The target is YbeD from Piscirickettsia.

Target sequence: MKTDNFKELLEENYTWPAEYPFKFIVPKDQIDLVLALFPEQMVKQTPSKKGNYISISCKKWVQSSEAVLALYEQAAQIQGLISL

Starting nanobody, numbered sequentially along the chain: QVQLVETGGGLVQPGGSLRLSCTASGFSSGTAAMYWVRQAPGKGLEWLSGIMLFIGYISYARSVKGRFTISRDNAKNTLYLQMNSLQPDDTAVYFCVKVVADDDGDWYEIYWGQGTQVTVSS

Folding the sequences together gives this model.
Amino acid sequence: MKTDNFKELLEENYTWPAEYPFKFIVPKDQIDLVLALFPEQMVKQTPSKKGNYISISCKKWVQSSEAVLALYEQAAQIQGLISL
Amino acid sequence: QVQLVETGGGLVQPGGSLRLSCTASGFSSGTAAMYWVRQAPGKGLEWLSGIMLFIGYISYARSVKGRFTISRDNAKNTLYLQMNSLQPDDTAVYFCVKVVADDDGDWYEIYWGQGTQVTVSS
Repeated sequence: MKTDNFKELLEENYTWPAEYPFKFIVPKDQIDLVLALFPEQMVKQTPSKKGNYISISCKKWVQSSEAVLALYEQAAQIQGLISL
Repeated sequence: QVQLVETGGGLVQPGGSLRLSCTASGFSSGTAAMYWVRQAPGKGLEWLSGIMLFIGYISYARSVKGRFTISRDNAKNTLYLQMNSLQPDDTAVYFCVKVVADDDGDWYEIYWGQGTQVTVSS
């Protein structure tokens, strides 16, 4: 797993707690699963030209680089989700 | 002309290994991610593994974690999937997927290859 390299980049670029900009692209029929990762948060949604996918952006306060990685791992289990 | 071409599929016995390749051509800069996706007969799409190219994050579906390894050769513009310990239920068409996007994700395009057949059978 290449998470150690990504974790090092997170520690170099952030001082925790910090606002991390999560960005995903997801099939529109999977949108509720992604929104559940960001309860009670402002989420920007941008549909694709053909309407099959939705781009999701959410700036979320996170306590650590481990919290960022955990959200990416949860998101990766959603079928058709693309992490940016 | 943008193209994604998968190769390396075929017939393999249970317990065997295959390496799939996906060569991208005709793309401009801005690749955000690449993925391997499969479709077994009569089933929906299963997203197996991906690379977020700018930050190096790699993901795996639980069904293949530990058996499959995604990698990329930037010089050859080629994505790989090493598949070990193959079982009959890994039989599927395997697709390469490429995502181009701006930094904000407000504009994005998703490109699919034609797919390569993998059959795991005695």

All structures and binding changes here are computational predictions, not experimental observations.

## Round 1: E109→N

Q: In what direction, if any, does swapping the binder's E109→N move binding?

A: Predicted binding stays about where it is, so the starting design remains the incumbent, the best so far. Neither glutamate nor asparagine keeps steady contact with the target from this CDR3 position, which probably makes the charge dispensable.

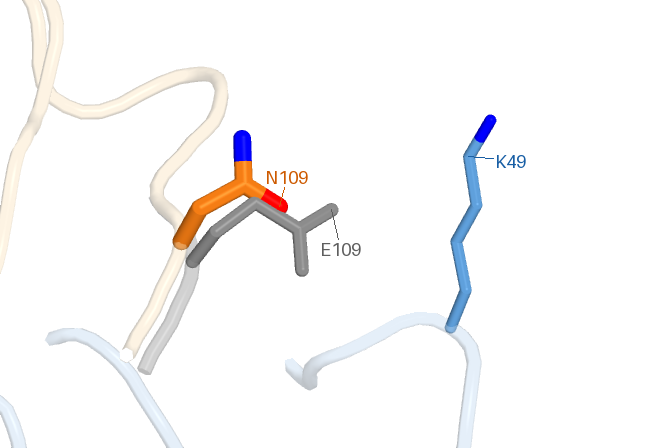
E109→N, with the old side chain in gray, the new one in orange and target K49 in blue. These views use one predicted model apiece and draw its polar contacts as dashes; the discussion ignores those that don't recur across predictions.

## Round 2: Y35→N and V99→Y

Q: How does the variant with Y35→N and V99→Y stack up against the incumbent?

A: Behind it in predicted binding. In the incumbent, Y35 (CDR1) and V99 (CDR3) both rest against target I82, and Y35 hydrogen-bonds to the backbone of target S83. The variant cannot be placed reliably. Losing a ring at 35 or crowding position 99 could each be responsible.

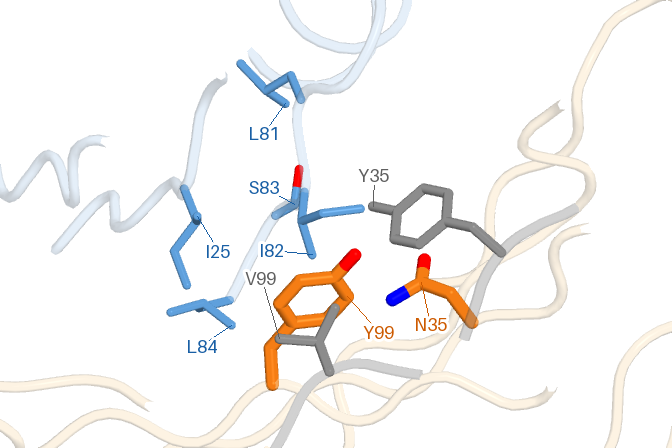
Y35→N and V99→Y, with target I25 and L81 to L84.

## Round 3: Y35→W and E109→R

Q: Are Y35→W and E109→R likely to reinforce the interaction?

A: No, they are predicted to undermine it severely, and no trustworthy bound structure emerges. Tryptophan may be too large for the tyrosine's place on target I82, and it lacks the hydroxyl that can bond to target S83. Binder E109 has no steady contact to lose, though reversing its charge could contribute.

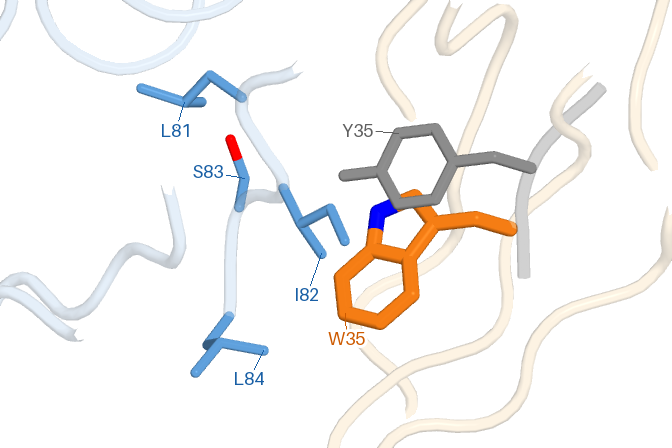
Y35→W, with target L81, I82, S83 and L84.

## Round 4: Y108→R

Q: Is binding preserved in the Y108→R variant?

A: No, predicted binding is reduced. Y108 in CDR3 lies against target I25, S48, Y53 and S55, and hydrogen-bonds to the backbones of S48 and Y53. The variant's placement is uncertain, but a flexible, charged arginine is plausibly a poor substitute for a flat ring on this partly hydrophobic surface.

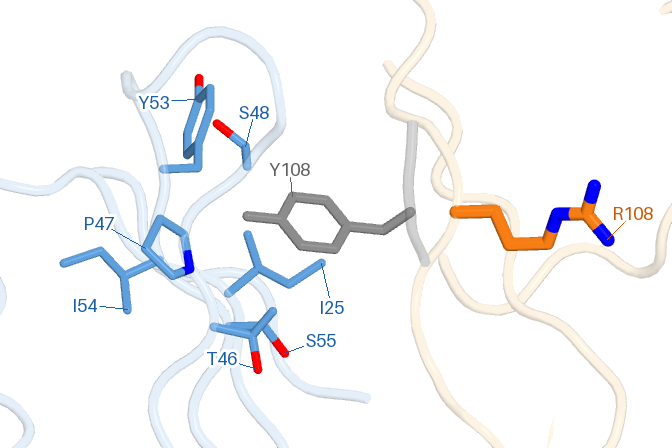
Y108→R, with target residues including I25, S48, Y53 and S55.

## Round 5: Y57→D and I110→M

Q: How would you characterise the impact of Y57→D and I110→M on the bound state?

A: The modelled bound state is destabilised. Before the swaps, Y57 in CDR2 meets target T3, F6, L69 and Y72, while I110 in CDR3 meets target Y53 and I82. The new contacts cannot be assigned with confidence. A small, charged aspartate seems ill suited to that largely nonpolar patch, but the methionine may share the blame.

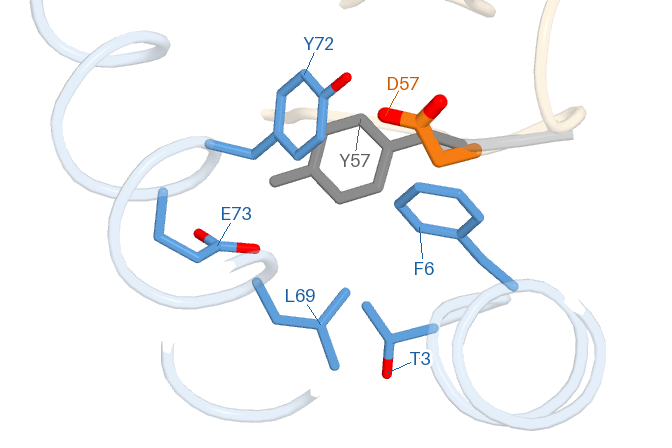
Y57→D, with the variant laid onto the earlier design's pose beside target T3, F6, L69, Y72 and E73.

## Round 6: I55→G and A101→L

Q: In your opinion, do I55→G and A101→L push affinity up or down?

A: Neither, it seems from the prediction. I55 in CDR2 leans on target F6, whereas glycine only grazes target N5, F6 and L9. In CDR3, A101 has no lasting contact, and leucine just brushes target K23 and L84. Both effects may be small, or they may cancel.

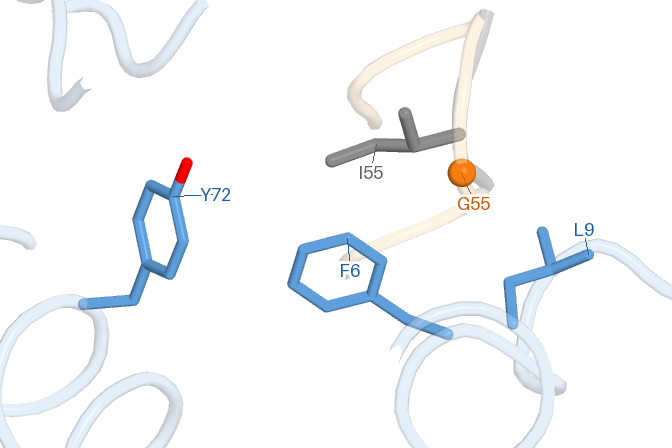
I55→G, with target F6, L9 and Y72.

## Round 7: D104→Y

Q: Which way, if any, does D104→Y move binding?

A: Computed binding essentially stays put. D104 in CDR3 skims target K23, and the tyrosine hydrogen-bonds to that residue through its own backbone. The ring finds no surface to cover, which may be why it brings no clear benefit.

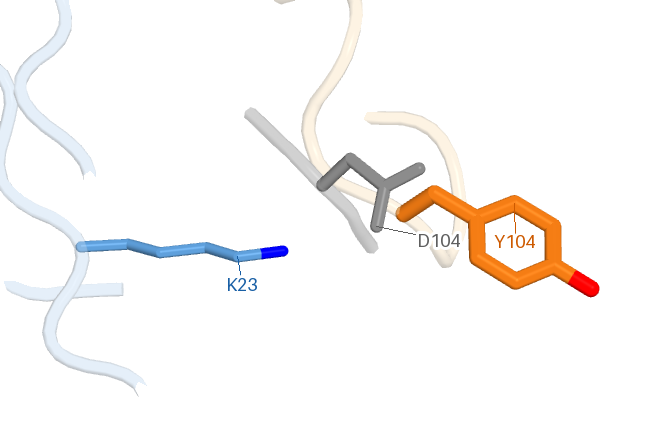
D104→Y, with target K23.

## Round 8: D103→S and G105→T

Q: How does the variant with D103→S and G105→T compare with the incumbent?

A: Roughly level in predicted binding. CDR3 position 103 has no steady contact with either residue. Nearby, G105 lightly touches target S55 and L84, while threonine instead uses its backbone to hydrogen-bond to target K23. Again, that bond comes without a clear gain.

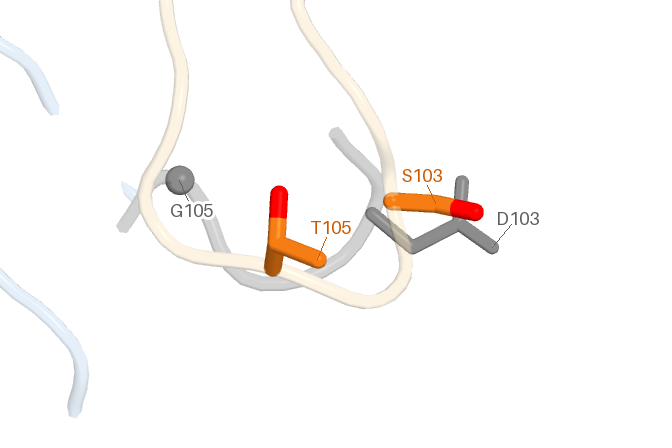
D103→S and G105→T, with the old binder laid onto the new pose and no target residue close enough to draw.

## Round 9: G30→T and G105→D

Q: Is the interaction likely to be reinforced by G30→T and G105→D?

A: No, it is expected to remain much as it is. Position 30 in CDR1 makes no lasting contact before or after. Position 105 trades glancing contact with target S55 and L84 for a light touch on target K23, without forming a salt bridge.

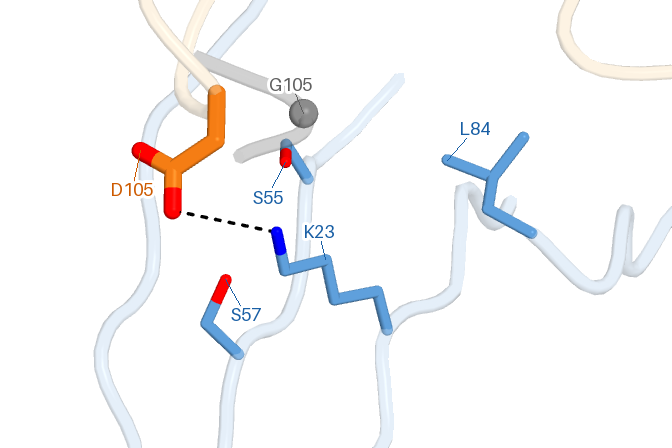
G105→D, with target K23, S55, S57 and L84.

## Round 10: D103→G and Y108→R

Q: Does binding hold up with D103→G and Y108→R?

A: No, it is predicted to fall, and the variant has no dependable bound arrangement. Binder D103 has no steady contact to give up, whereas Y108 covers target I25, S48, Y53 and S55. Since Y108→R loses by itself in round 4, it is the likely cause here.

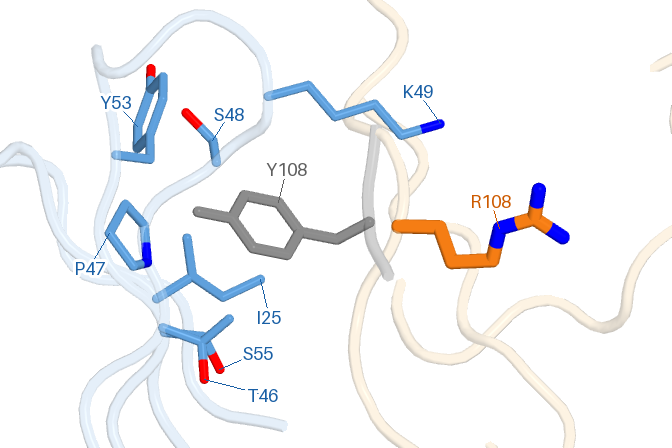
Y108→R, with target residues including I25, S48, K49 and Y53.

## Round 11: G56→Y and Y108→F

Q: What impact do G56→Y and Y108→F have on the bound state?

A: It is predicted to be stabilised, and both swaps enter the new incumbent. G56 in CDR2 has no steady contact, but tyrosine reaches the hydrophobic F6 and L9 on a target helix. Binder F108 still covers target I25, S48, Y53 and S55, without the tyrosine's hydrogen bonds, suggesting that the ring matters more than the hydroxyl. Elsewhere, binder F54 gains contact with target L84, while binder Y57 leaves target F6 and Y72. Neither swap can be credited alone.

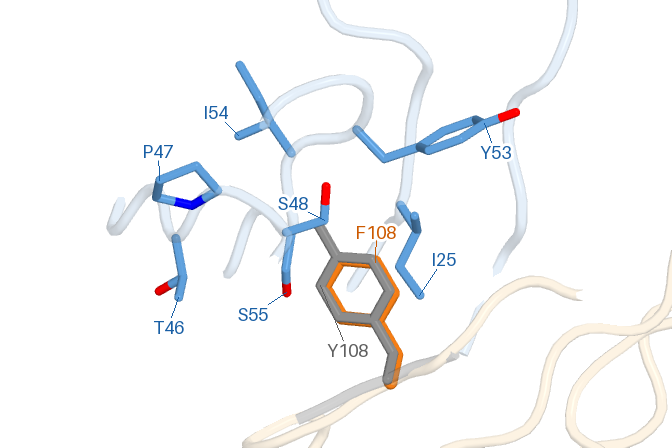
Y108→F, with target residues including I25, S48, Y53 and S55.

## Round 12: I55→K and G105→D

Q: Would you say I55→K and G105→D push affinity up or down?

A: Down, by the prediction. The incumbent's I55 nestles against target F6, Y72 and S83. Lysine touches target F6 and L84 and hydrogen-bonds to target Y20, Y72 and the L84 backbone, while binder Y56 loses target F6. Position 105 goes from faint contacts to a backbone hydrogen bond with target K23.

G105→D is tolerated in round 9, so suspicion falls on the lysine. Partly burying its charge may cost more than the new bonds repay.

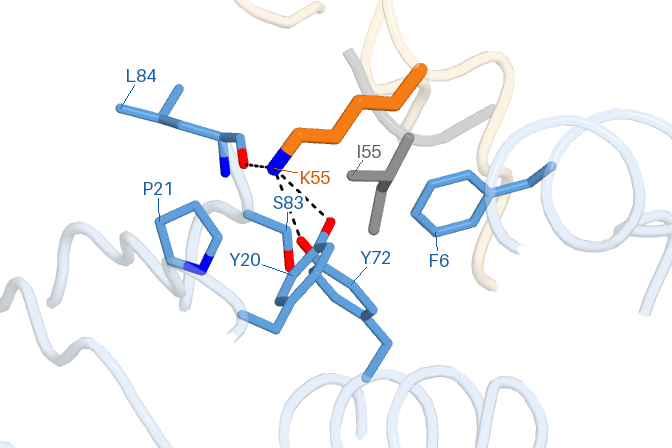
I55→K, with target residues including F6, Y20, Y72 and L84.

## Round 13: M52→N and I110→L

Q: In what direction, if any, do M52→N and I110→L move binding?

A: Downward, as modelled. M52 in CDR2 sits against target I82 and S83, whereas asparagine touches target L84 and hydrogen-bonds to the S83 and L84 backbones. At 110, leucine keeps target Y53 and adds I82. Meanwhile, binder F54, I55 and Y56 each give up some packing. A short, polar residue at 52 may unsettle CDR2, although the two swaps are not tested separately.

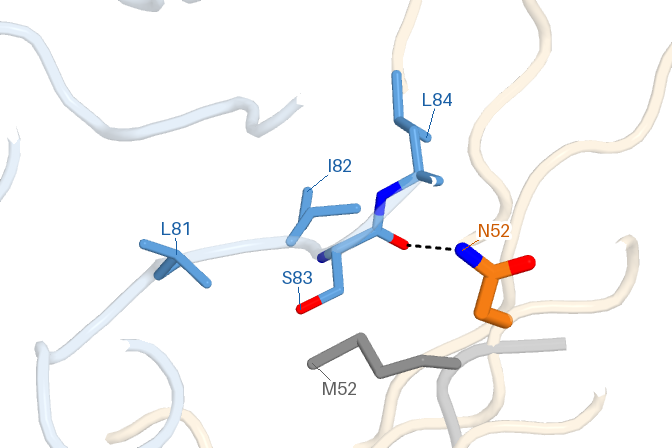
M52→N, with target L81, I82, S83 and L84.

## Round 14: I110→F

Q: How does the I110→F variant stack up against the incumbent?

A: Ahead of it in predicted binding, so the swap is carried forward. Isoleucine reaches only target Y53, while phenylalanine spans target I25, Y53 and I82. The larger ring probably fills this hydrophobic patch more completely, next to binder F108. Binder W47 also gains a hydrogen bond to target Y53.

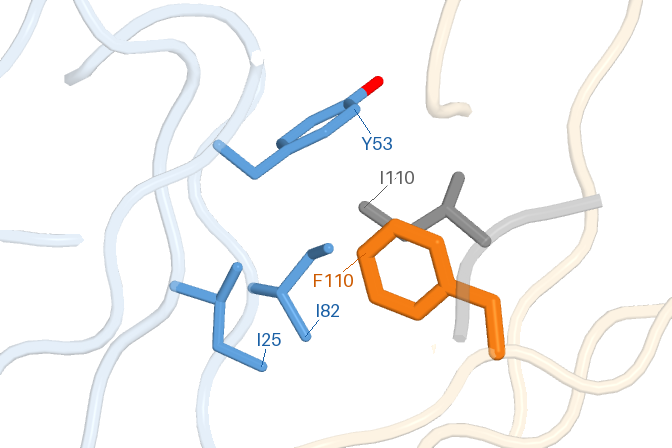
I110→F, with target I25, Y53 and I82.

## Round 15: D102→Y

Q: Is D102→Y likely to reinforce the interaction?

A: No, it is expected to undermine it. The backbone of D102 in CDR3 hydrogen-bonds to target K23, whereas tyrosine holds no steady contact. Tyrosine has the same backbone atoms, so the loss suggests that its side chain changes how the loop sits.

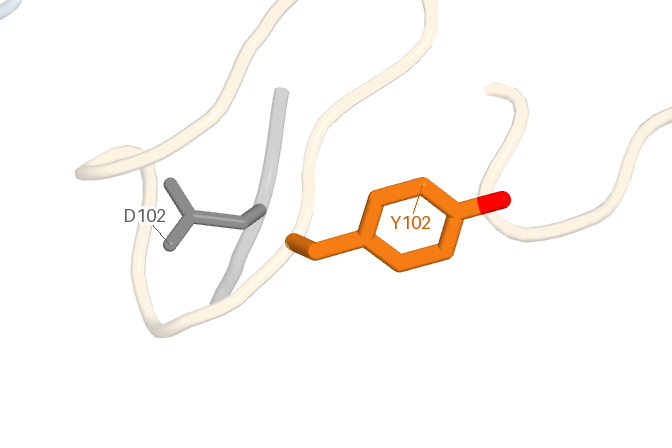
D102→Y, with the old binder laid onto the new pose and no target residue near enough to draw.

## Round 16: M52→W

Q: Is binding preserved with M52→W?

A: No, predicted binding drops sharply. Methionine fits against target Y72, S83 and L84. Tryptophan keeps the first two but trades L84 for target F6. Binder I55 also loses target L10, and binder Y57 loses its packing and hydrogen bond with target E73. The rigid, bulky ring probably displaces its CDR2 neighbours. Together with round 13, this suggests a site suited to a flexible, medium-sized nonpolar side chain.

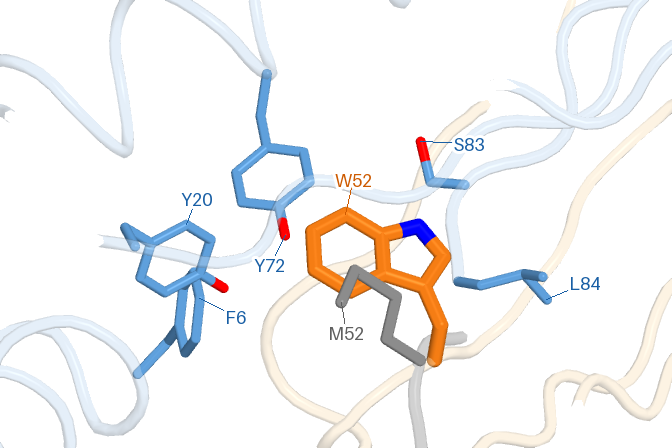
M52→W, with target F6, Y20, Y72, S83 and L84.

## Round 17: F54→R and E109→D

Q: How would you describe the effect of F54→R and E109→D on the bound state?

A: The computed bound state is stabilised, and both swaps are kept. F54 in CDR2 only grazes target L9 and N13. Arginine, with its long reach and several donor groups, hydrogen-bonds to target Y20 and the backbones of target P21 and L84. Position 109 goes from no steady contact to brushing target K49, and binder Y57 lets go of target L69 and E73. The arginine's bonds are a plausible source of the gain, but no variant isolates them.

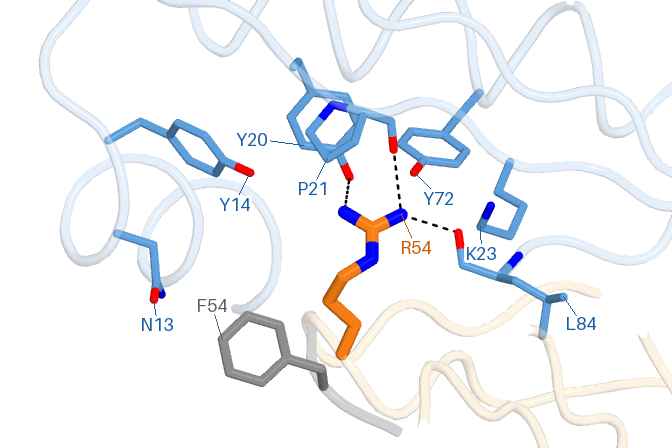
F54→R, with target residues including N13, Y20, P21 and L84.

## What the predictions favor

The best design carries G56→Y, Y108→F, I110→F, F54→R and E109→D. It is predicted to bind far better than the start, and its interface is modelled with moderate confidence.

Final sequence: QVQLVETGGGLVQPGGSLRLSCTASGFSSGTAAMYWVRQAPGKGLEWLSGIMLRIYYISYARSVKGRFTISRDNAKNTLYLQMNSLQPDDTAVYFCVKVVADDDGDWFDFYWGQGTQVTVSS

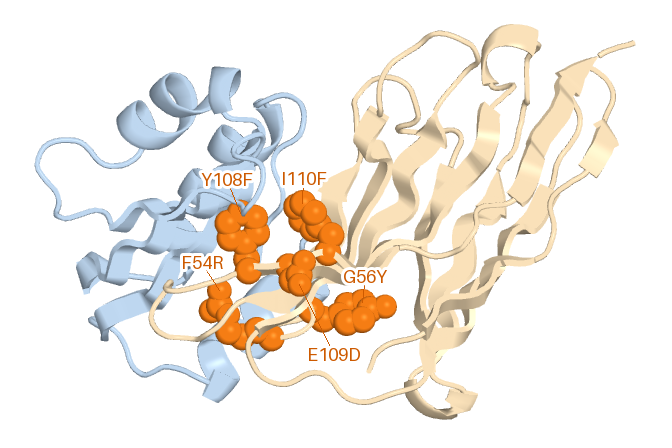
The whole final complex, with the target in pale blue, the binder in pale orange and the side chains that differ from the start as orange spheres.

The predictions favor aromatic rings at binder positions 108 and 110, which together cover target I25, Y53 and I82. Phenylalanine serves at both. Binder Y35, V99 and the framework residue W47 complete the packing around target I82, with Y35 also bonding to the target S83 backbone.

In CDR2, they favor methionine at 52 and nonpolar or aromatic residues at 55 and 57, facing the target helices around F6 and Y72, although glycine at 55 is tolerated in one pairing. Tyrosine at 56 belongs to a winning pair but has no steady contact in the final model.

The favored polar contacts are binder R54 with target Y20 and nearby backbone, the binder D102 backbone with target K23, and a salt bridge from binder D106 to target K44, which no round tests. Binder positions 30, 101, 103 to 105 and 109 each accept at least one substitution.

The designs to avoid, by these predictions, have tryptophan at 52, arginine at 108 or tyrosine at 102. Paired swaps also caution against replacing Y35, putting asparagine at 52 or placing a charge at 55 or 57. Extra hydrogen bonds are no guarantee of better predicted binding, especially where they come at the expense of hydrophobic packing.